# Side-chain substitutions in a nanobody against a putative methyltransferase

The target is a putative S-adenosylmethionine-dependent methyltransferase from Actinomycetes.

Target sequence: MYDVIKQAYAKRAPEYVEALGSIQDMSPQDIVLISEWGRMVSGPVLDAGSGPGHWTDLLRTLDCEVVGLDMVSEFIGIAQNRFPSTNFVLGELSEIPFKSSSLGGILAWYSLIHLRPDDWALVLSEFSRTLKPDGSLLLGAFLGEQGAPFEHAITTAYYWSEIELLKQLESAGFKAISVHSRHTDGIRPHLDVLAQRC

Starting nanobody, numbered sequentially rather than by an antibody scheme: QVQLVESGGGLVQPGGSLRLSCAASGRLSIFYDINWVRQPPGKGLEWVSGIDGDAYGTTYADSVEGRFTIIRDNDKKMVYLQMTSLKTEDTAVYYCARTNVFSDHPFYEGQGTQVTVSS

This is the structural model for those sequences.
């Protein structure tokens, strides 16, 4: 499962970085949301699935104690070269290399979309384990019919309904604080959830 | 920075056909979804059609489905809108717009191309 996703991203990493690797390519609403989140989080922050590193570096510039984590070694190398002042580590979200209750925040911005919905439980359990009590999770995903697959440019991705995503978060020990969705014609709908570890 | 430039507009009679072109100044990445939107005289932007980066997924507004076809050629750095059975209601400035696969913010980069459907 992770090997297929890892290989698919490794093949396209330079093209991905060229197309998607800059804050200027991101939605202005997401830039505002993630920036405001970063300013309010206390303690160490993990960018879970950091890819090209641009969100990790944004959080660093906001004075977050942040580390980017990605399973794709090509992304880690590219991110370290692009952002030498920002910390990146190679690793998988199913076994996050941080102590229990050590993180103040986790950003998971479109980083779980290639996992089948049934496989999210393991990753969300690791998020809950590594976050402090009352620690913050900010998660972004594609909004749609629960579990419906679609062909993403890298590999298959999956939609989430708002209701089912909130159920999965609750099952993993999170309380949803806010939920937002956005619809624009011709564009896959966006869903984000701000959650707090109970 | 990839720029998109529209061309191929013109004056055509109702029932006629026209093909619009959208040329990219650089690599037309598979990570870009491309959409055609239009602005009728005195009105706001109206979405027309979209195509995925790998060209497997196409979508159309109800008002144009069956009459318009969106086509993408990444190697030639081109996206086309083949329009048939044109109606006076199709009169508009047509733009192609780029969206990243992780962004819901479209980028309108060209000046557009005028299509006028008139007898």

Every structure and binding outcome here is computed, and none is measured.

## S to R at position 29 and I to V at position 30

Q: Would S to R at position 29 and I to V at position 30, in the binder's first loop (CDR1), make binding worse or better?

A: Far worse, by prediction, so the start remains the working design. Binder S29 and the I30 backbone hydrogen-bond to target E15, while I30 rests against target R12 and A153. The candidate cannot be placed reliably on the target, and neither substitution can be blamed alone.

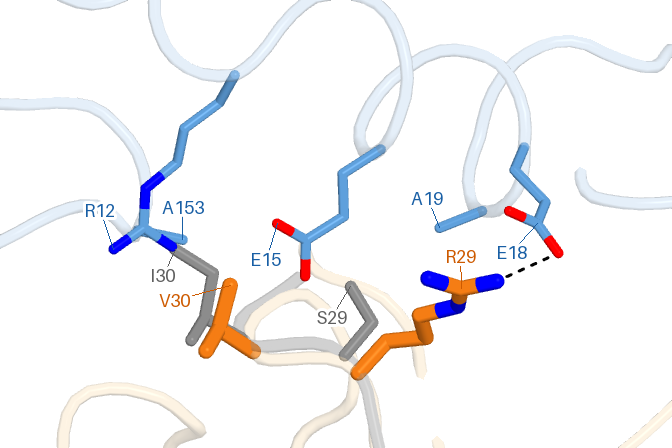
S to R at position 29 and I to V at position 30, with old side chains gray, new ones orange and target residues, including R12, E15 and A153, blue. Here and below, any dashes link polar atoms that lie close in one sampled model; the text counts only contacts that most of the models share.

## S to L at position 103

Q: What is the call on S to L at position 103, in the third binding loop (CDR3): keep, cut or indifferent?

A: Cut, as predicted binding worsens. Binder S103 only grazes target D25, M26, S27 and I187, yet leucine leaves the binding arrangement uncertain. A larger, nonpolar side chain may not suit this spot.

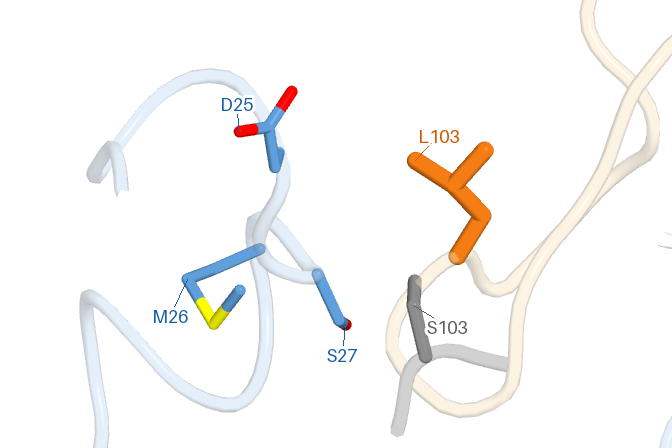
S to L at position 103, with target D25, M26 and S27.

## D to N at position 52

Q: Where does D to N at position 52, in the second binding loop (CDR2), stand relative to the working design?

A: About level in predicted binding, and it is not carried forward. Binder D52 forms a salt bridge with target R188, whereas the neutral asparagine finds no lasting contact. That bridge appears dispensable.

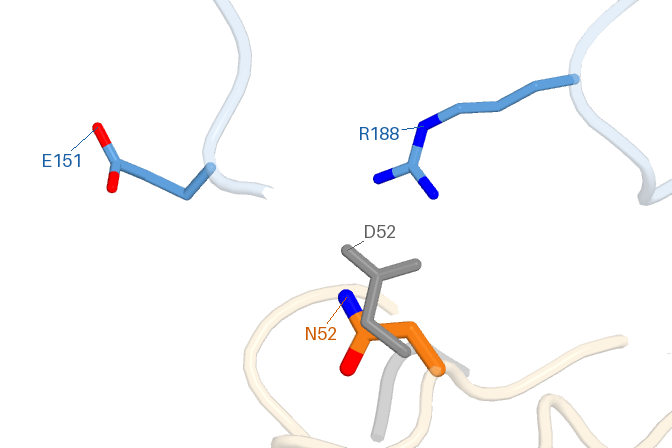
D to N at position 52, with target E151 and R188.

## D to N at position 54

Q: Does D to N at position 54, also in CDR2, make a better or a worse binder?

A: A better one, by prediction, and it becomes the working design. Binder D54 has no consistent target contact, while N54 brushes target E151 and A153. So light a touch explains little, though removing a negative charge near E151 may ease repulsion.

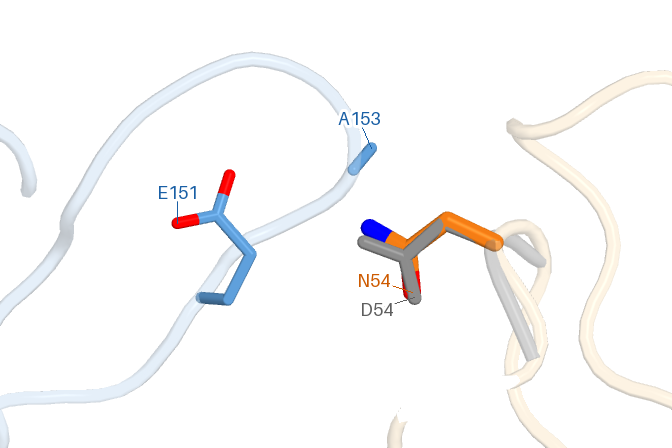
D to N at position 54, with target E151 and A153.

## F to W at position 31 and V to M at position 101

Q: Can I order F to W at position 31 with V to M at position 101 without losing binding?

A: No, binding is expected to drop sharply, so both are left out. Binder F31 lies against target R12, E15, Y16, A19, L20, A153 and I154, and tryptophan trades R12 for Y9. Binder M101 keeps valine's contact with target L20 but trades H152 for F142. Elsewhere, binder F102 loses target H152, and binder D104 loses target I187. The extra bulk may displace CDR3, but either substitution could be responsible.

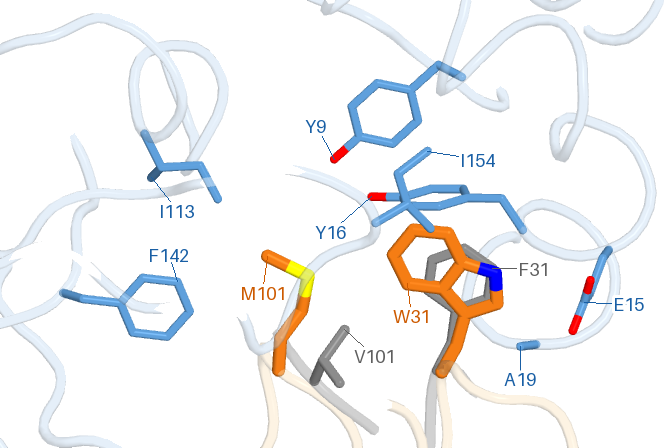
F to W at position 31 and V to M at position 101, with target Y9, Y16, F142 and I154.

## D to P at position 104

Q: Which way, if any, does binding move with D to P at position 104 in CDR3?

A: Upward in the prediction, and proline joins the working design. Binder D104 hydrogen-bonds to target S27, forms a salt bridge with R182 and touches I187. Proline instead nestles against target Y110, F142, I187 and R188, with a backbone hydrogen bond to R182. Its nonpolar ring may suit this partly aromatic surface while stiffening the loop.

Other contacts shift too. Binder Y32 gains a hydrogen bond to the backbone of target A19, while binder N100 loses its bond to the backbone of target D25.

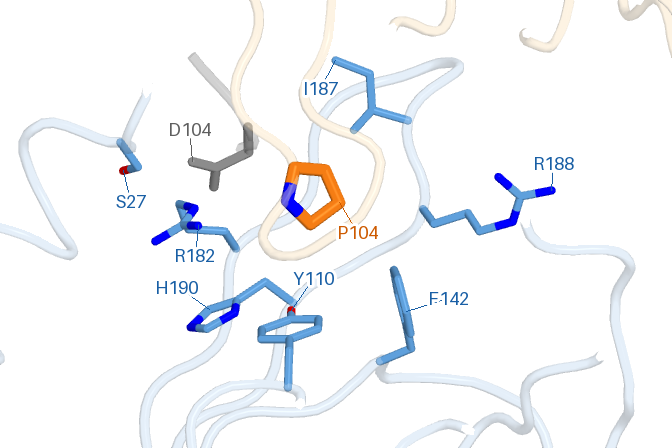
D to P at position 104, with target S27, Y110, F142, R182 and I187.

## P to K at position 106

Q: Hypothetically, would P to K at position 106, further along CDR3, leave the binder worse or better?

A: Much worse in the model, so proline stays. Both residues contact target I187, and lysine adds a hydrogen bond to the backbone of target D185. Among other shifts, binder Y32 loses its packing with target L20, as does binder S103 with target Y110. Proline may hold a loop shape that matters more than added hydrogen bonds.

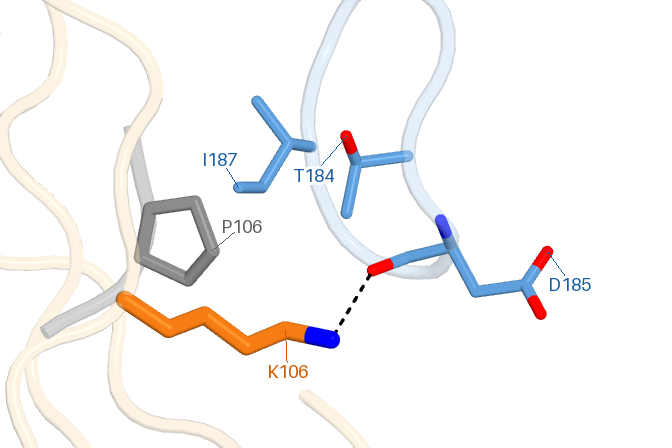
P to K at position 106, with target T184, D185 and I187.

## N to P at position 54

Q: Keep, cut or indifferent: what about N to P at position 54?

A: Indifferent, since predicted binding is roughly flat, and asparagine stays. Proline sits more closely against target A153, but binder D33 loses a salt bridge with target R188. These changes may offset each other. Both residues are neutral, which fits the idea that shedding aspartate's charge is what helps here.

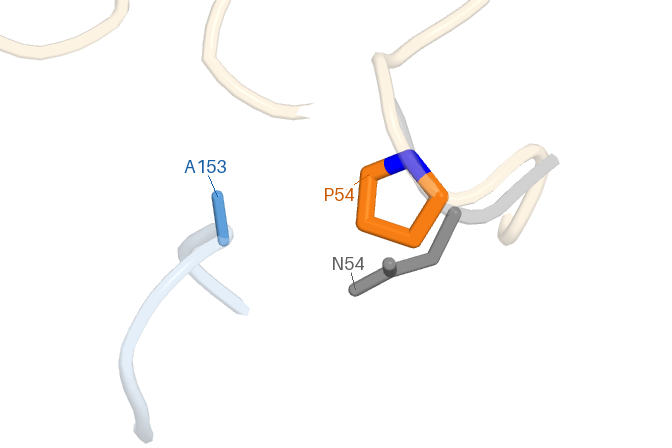
N to P at position 54, with target A153.

## S to I at position 103

Q: Where does a candidate with S to I at position 103 stand against the working design?

A: Far behind in predicted binding, and it is set aside. In the working design, binder S103 now hydrogen-bonds to target D30, R182 and H190 and touches Y110. Isoleucine yields no dependable model of the complex, plausibly because it adds bulk and lacks the hydroxyl those polar partners need.

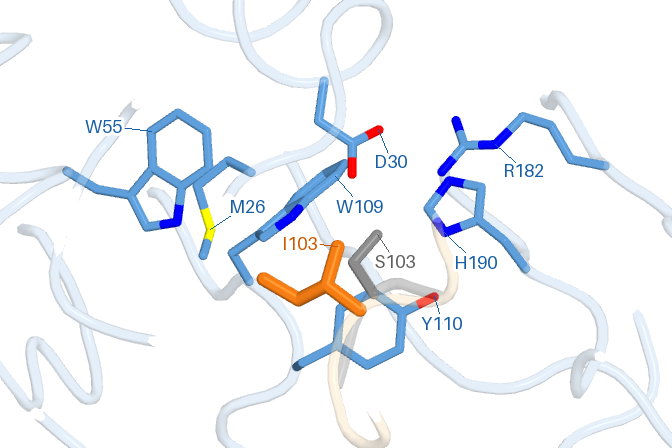
S to I at position 103, with target D30, Y110, R182 and H190.

## T to Y at position 99

Q: Would you judge that T to Y at position 99, near the start of CDR3, gives a better or a worse binder?

A: A much worse one, as computed, so threonine stays. Tyrosine retains threonine's contact with target I187 and adds a hydrogen bond to the backbone of target G186. However, binder Y32 loses its bond to target A19 and its packing with L20, and binder S103 loses its bond to target H190. Making room for the ring may shift the binder.

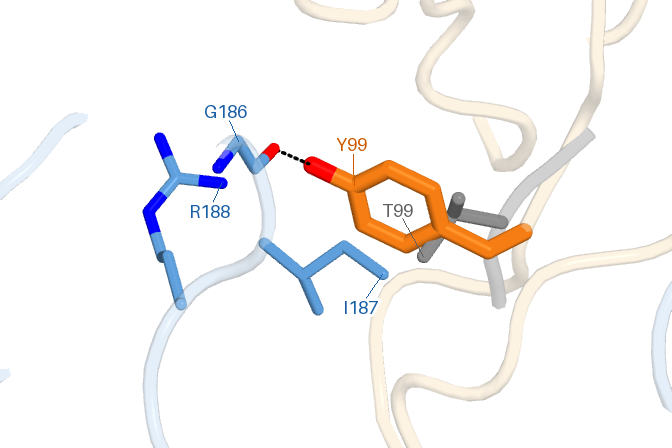
T to Y at position 99, with target G186, I187 and R188.

## S to L at position 103, alongside N54 and P104

Q: With binder N54 and P104 in place, can I order S to L at position 103 without worrying about binding?

A: No, a large drop is predicted, and serine is retained. The leucine candidate has no trustworthy placement. Like isoleucine, its side chain cannot reproduce serine's hydrogen bonds to target D30, R182 and H190, which suggests that this site favors something small and polar.

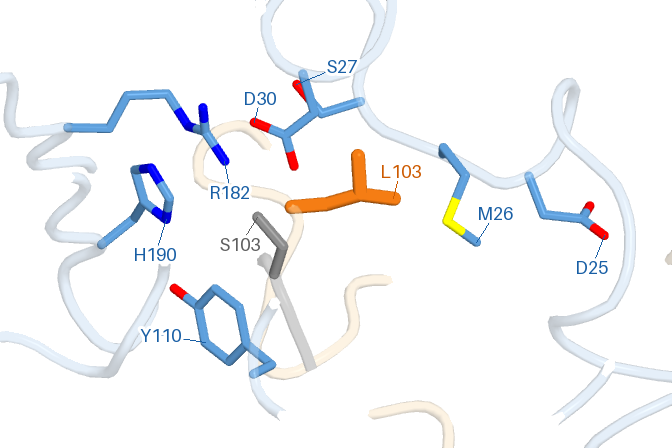
S to L at position 103, laid onto the earlier design's pose, with target D30, Y110, R182 and H190.

## Y to W at position 32 and F to N at position 102

Q: In which direction, if any, do Y to W at position 32 and F to N at position 102 take binding?

A: Upward, by prediction, and both enter the working design. In CDR1, binder W32 still rests on target A19 but gives up tyrosine's hydrogen bond there and its contact with L20. In CDR3, binder F102 lies among target Y9, Y16, L20, Y110, I113 and H152. The smaller asparagine keeps Y110 and hydrogen-bonds to Y16 and H152, so it may satisfy polar groups that phenylalanine merely covers.

Binder R98 and N100 also gain bonds to target D25, and the binder S103 backbone gains one to target R182. Binder R27 and D33 lose salt bridges to target E15 and R188, respectively. The improvement cannot be assigned to either substitution alone.

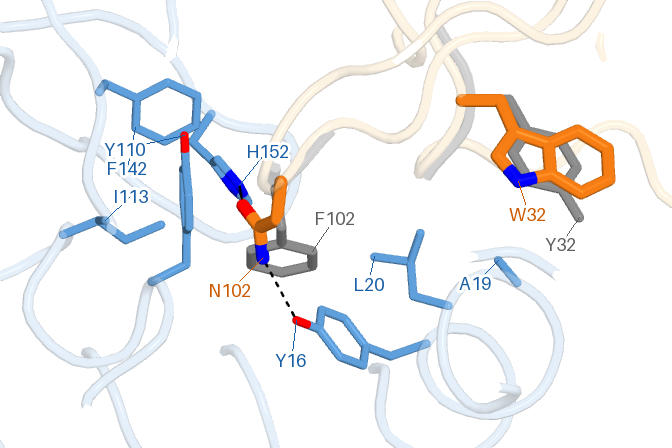
Y to W at position 32 and F to N at position 102, with target Y16, A19, Y110 and H152.

## I to W at position 30 and V to K at position 101

Q: Would I to W at position 30 together with V to K at position 101 worsen binding or improve it?

A: Worsen it greatly, the prediction says, and neither is kept. Binder I30 lies against target R12 and bonds through its backbone to E15, while binder V101 skims target L20, F142, H152 and A153. No convincing arrangement emerges for the candidate. Tryptophan's bulk or lysine's length and charge could be the cause.

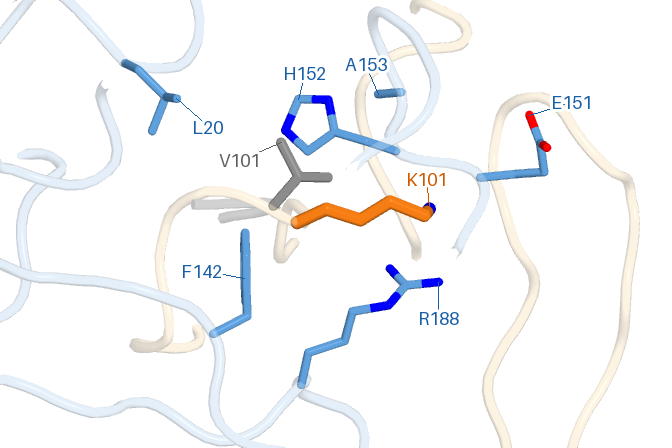
V to K at position 101, with target L20, F142, H152 and A153.

## T to W at position 99

Q: Is T to W at position 99 a keep, a cut or a matter of indifference?

A: A cut, because modelled binding falls steeply. Tryptophan still touches target I187, but binder S103 and P104 lose their backbone hydrogen bonds to target R182, and P104 loses target Y110. As with tyrosine, a large ring here seems to disturb contacts further along the loop.

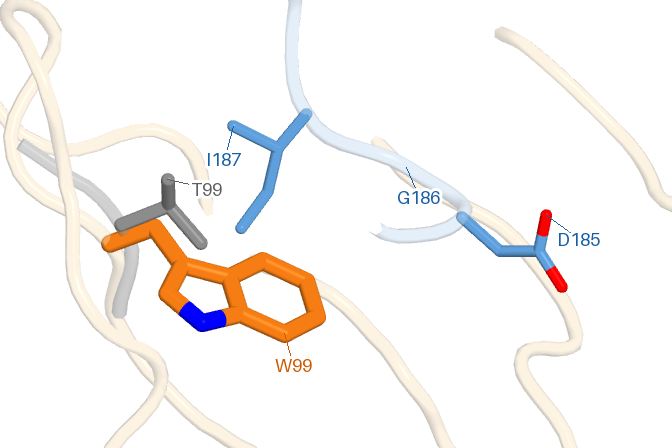
T to W at position 99, with target D185, G186 and I187.

## P to D at position 104

Q: Does P to D at position 104 put the candidate ahead of the working design, behind it or level?

A: About level, as predicted, and proline stays. Aspartate gives up proline's broad packing but regains the salt bridge with target R182 and touches H190, while sitting near the like charge of target D30. Binder S103 loses its bond to target D30, and binder D33 regains its bridge to target R188. Gains and losses may balance, so proline's earlier advantage appears to depend on the surrounding residues.

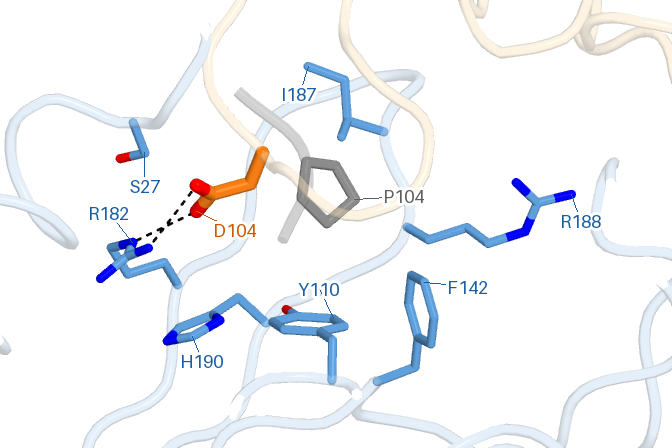
P to D at position 104, with target Y110, F142, R182 and H190.

## P to V at position 104

Q: Does P to V at position 104 turn this into a better or a worse binder?

A: A far worse one in the prediction, so it is dropped. Valine touches target R182, I187 and H190 but lacks proline's contacts with Y110, F142 and R188. Binder S103 loses hydrogen bonds to target D30 and, through its backbone, R182, and binder R98 loses its bridge to target D25. Valine may suffer from offering neither proline's rigidity nor aspartate's charge.

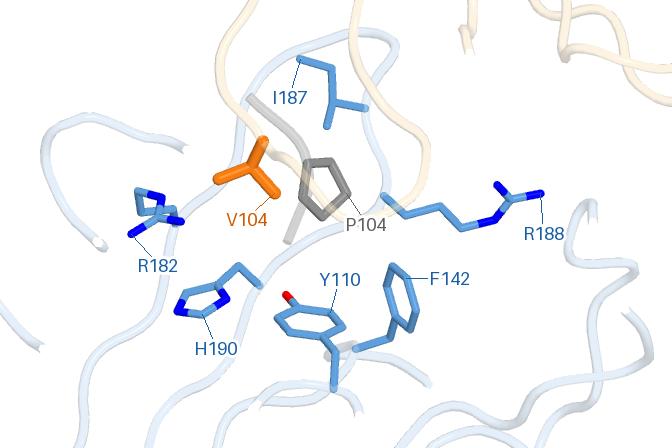
P to V at position 104, with target Y110, F142, R182, I187 and H190.

## F to K at position 31

Q: Can I order F to K at position 31, in CDR1, and expect to retain binding?

A: No, predicted binding is far weaker, and phenylalanine stays. Its ring lies between the target helix bearing R12, E15, Y16, A19 and L20 and the target loop bearing A153 and I154. With lysine, the binder's position becomes uncertain. A flexible, charged chain probably cannot replace that broad nonpolar face.

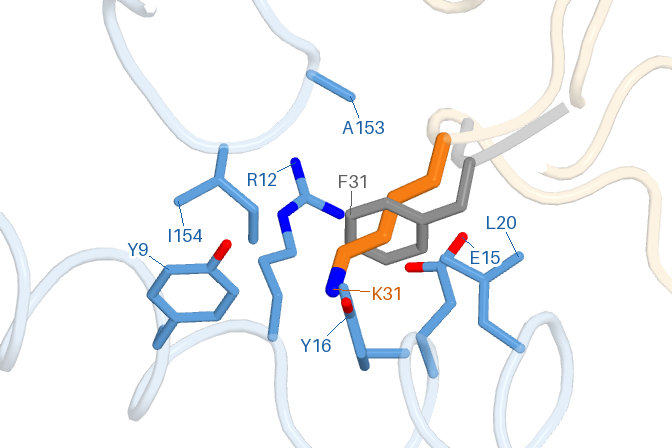
F to K at position 31, laid onto the earlier design's pose, with target E15, Y16, L20 and I154.

## What this target wants from a binder

The best design overall carries Y to W at position 32, D to N at position 54, F to N at position 102 and D to P at position 104. It is predicted to bind far better than the start, with a confidently modelled interface.

Final sequence: QVQLVESGGGLVQPGGSLRLSCAASGRLSIFWDINWVRQPPGKGLEWVSGIDGNAYGTTYADSVEGRFTIIRDNDKKMVYLQMTSLKTEDTAVYYCARTNVNSPHPFYEGQGTQVTVSS

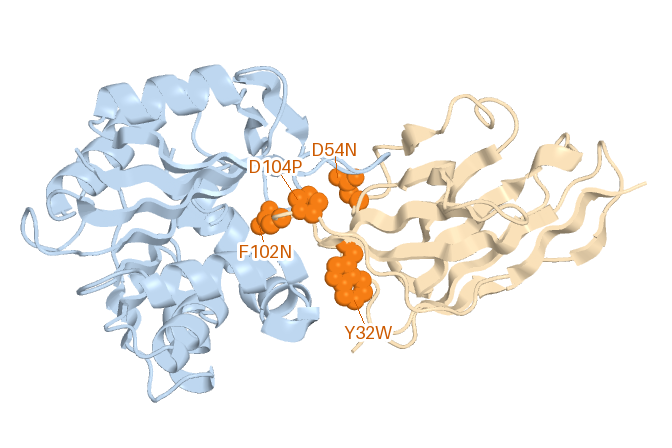
The whole final complex, with the target pale blue, the binder pale orange and side chains that differ from the start as orange spheres.

In CDR1, the predictions favor phenylalanine at binder position 31, against the target helix, with binder S29 and I30 holding target E15. In CDR2, they favor a neutral residue at position 54, while the charge at 52 seems optional.

In CDR3, they favor a compact threonine at 99 and proline at 106, both against target I187. Asparagine at 102, tested only alongside binder W32, bonds to target Y16 and H152, and a small, polar serine at 103 meets target D30, R182 and H190. Position 104 takes proline, or aspartate in the final setting.

The predictions argue against large rings at binder position 99, bulky nonpolar chains at 103, valine at 104, and lysine at 31 or 106. They also disfavor the paired substitutions involving positions 29, 30, 31 and 101. An added contact is a poor guide by itself, since several candidates gain one while their predicted binding falls.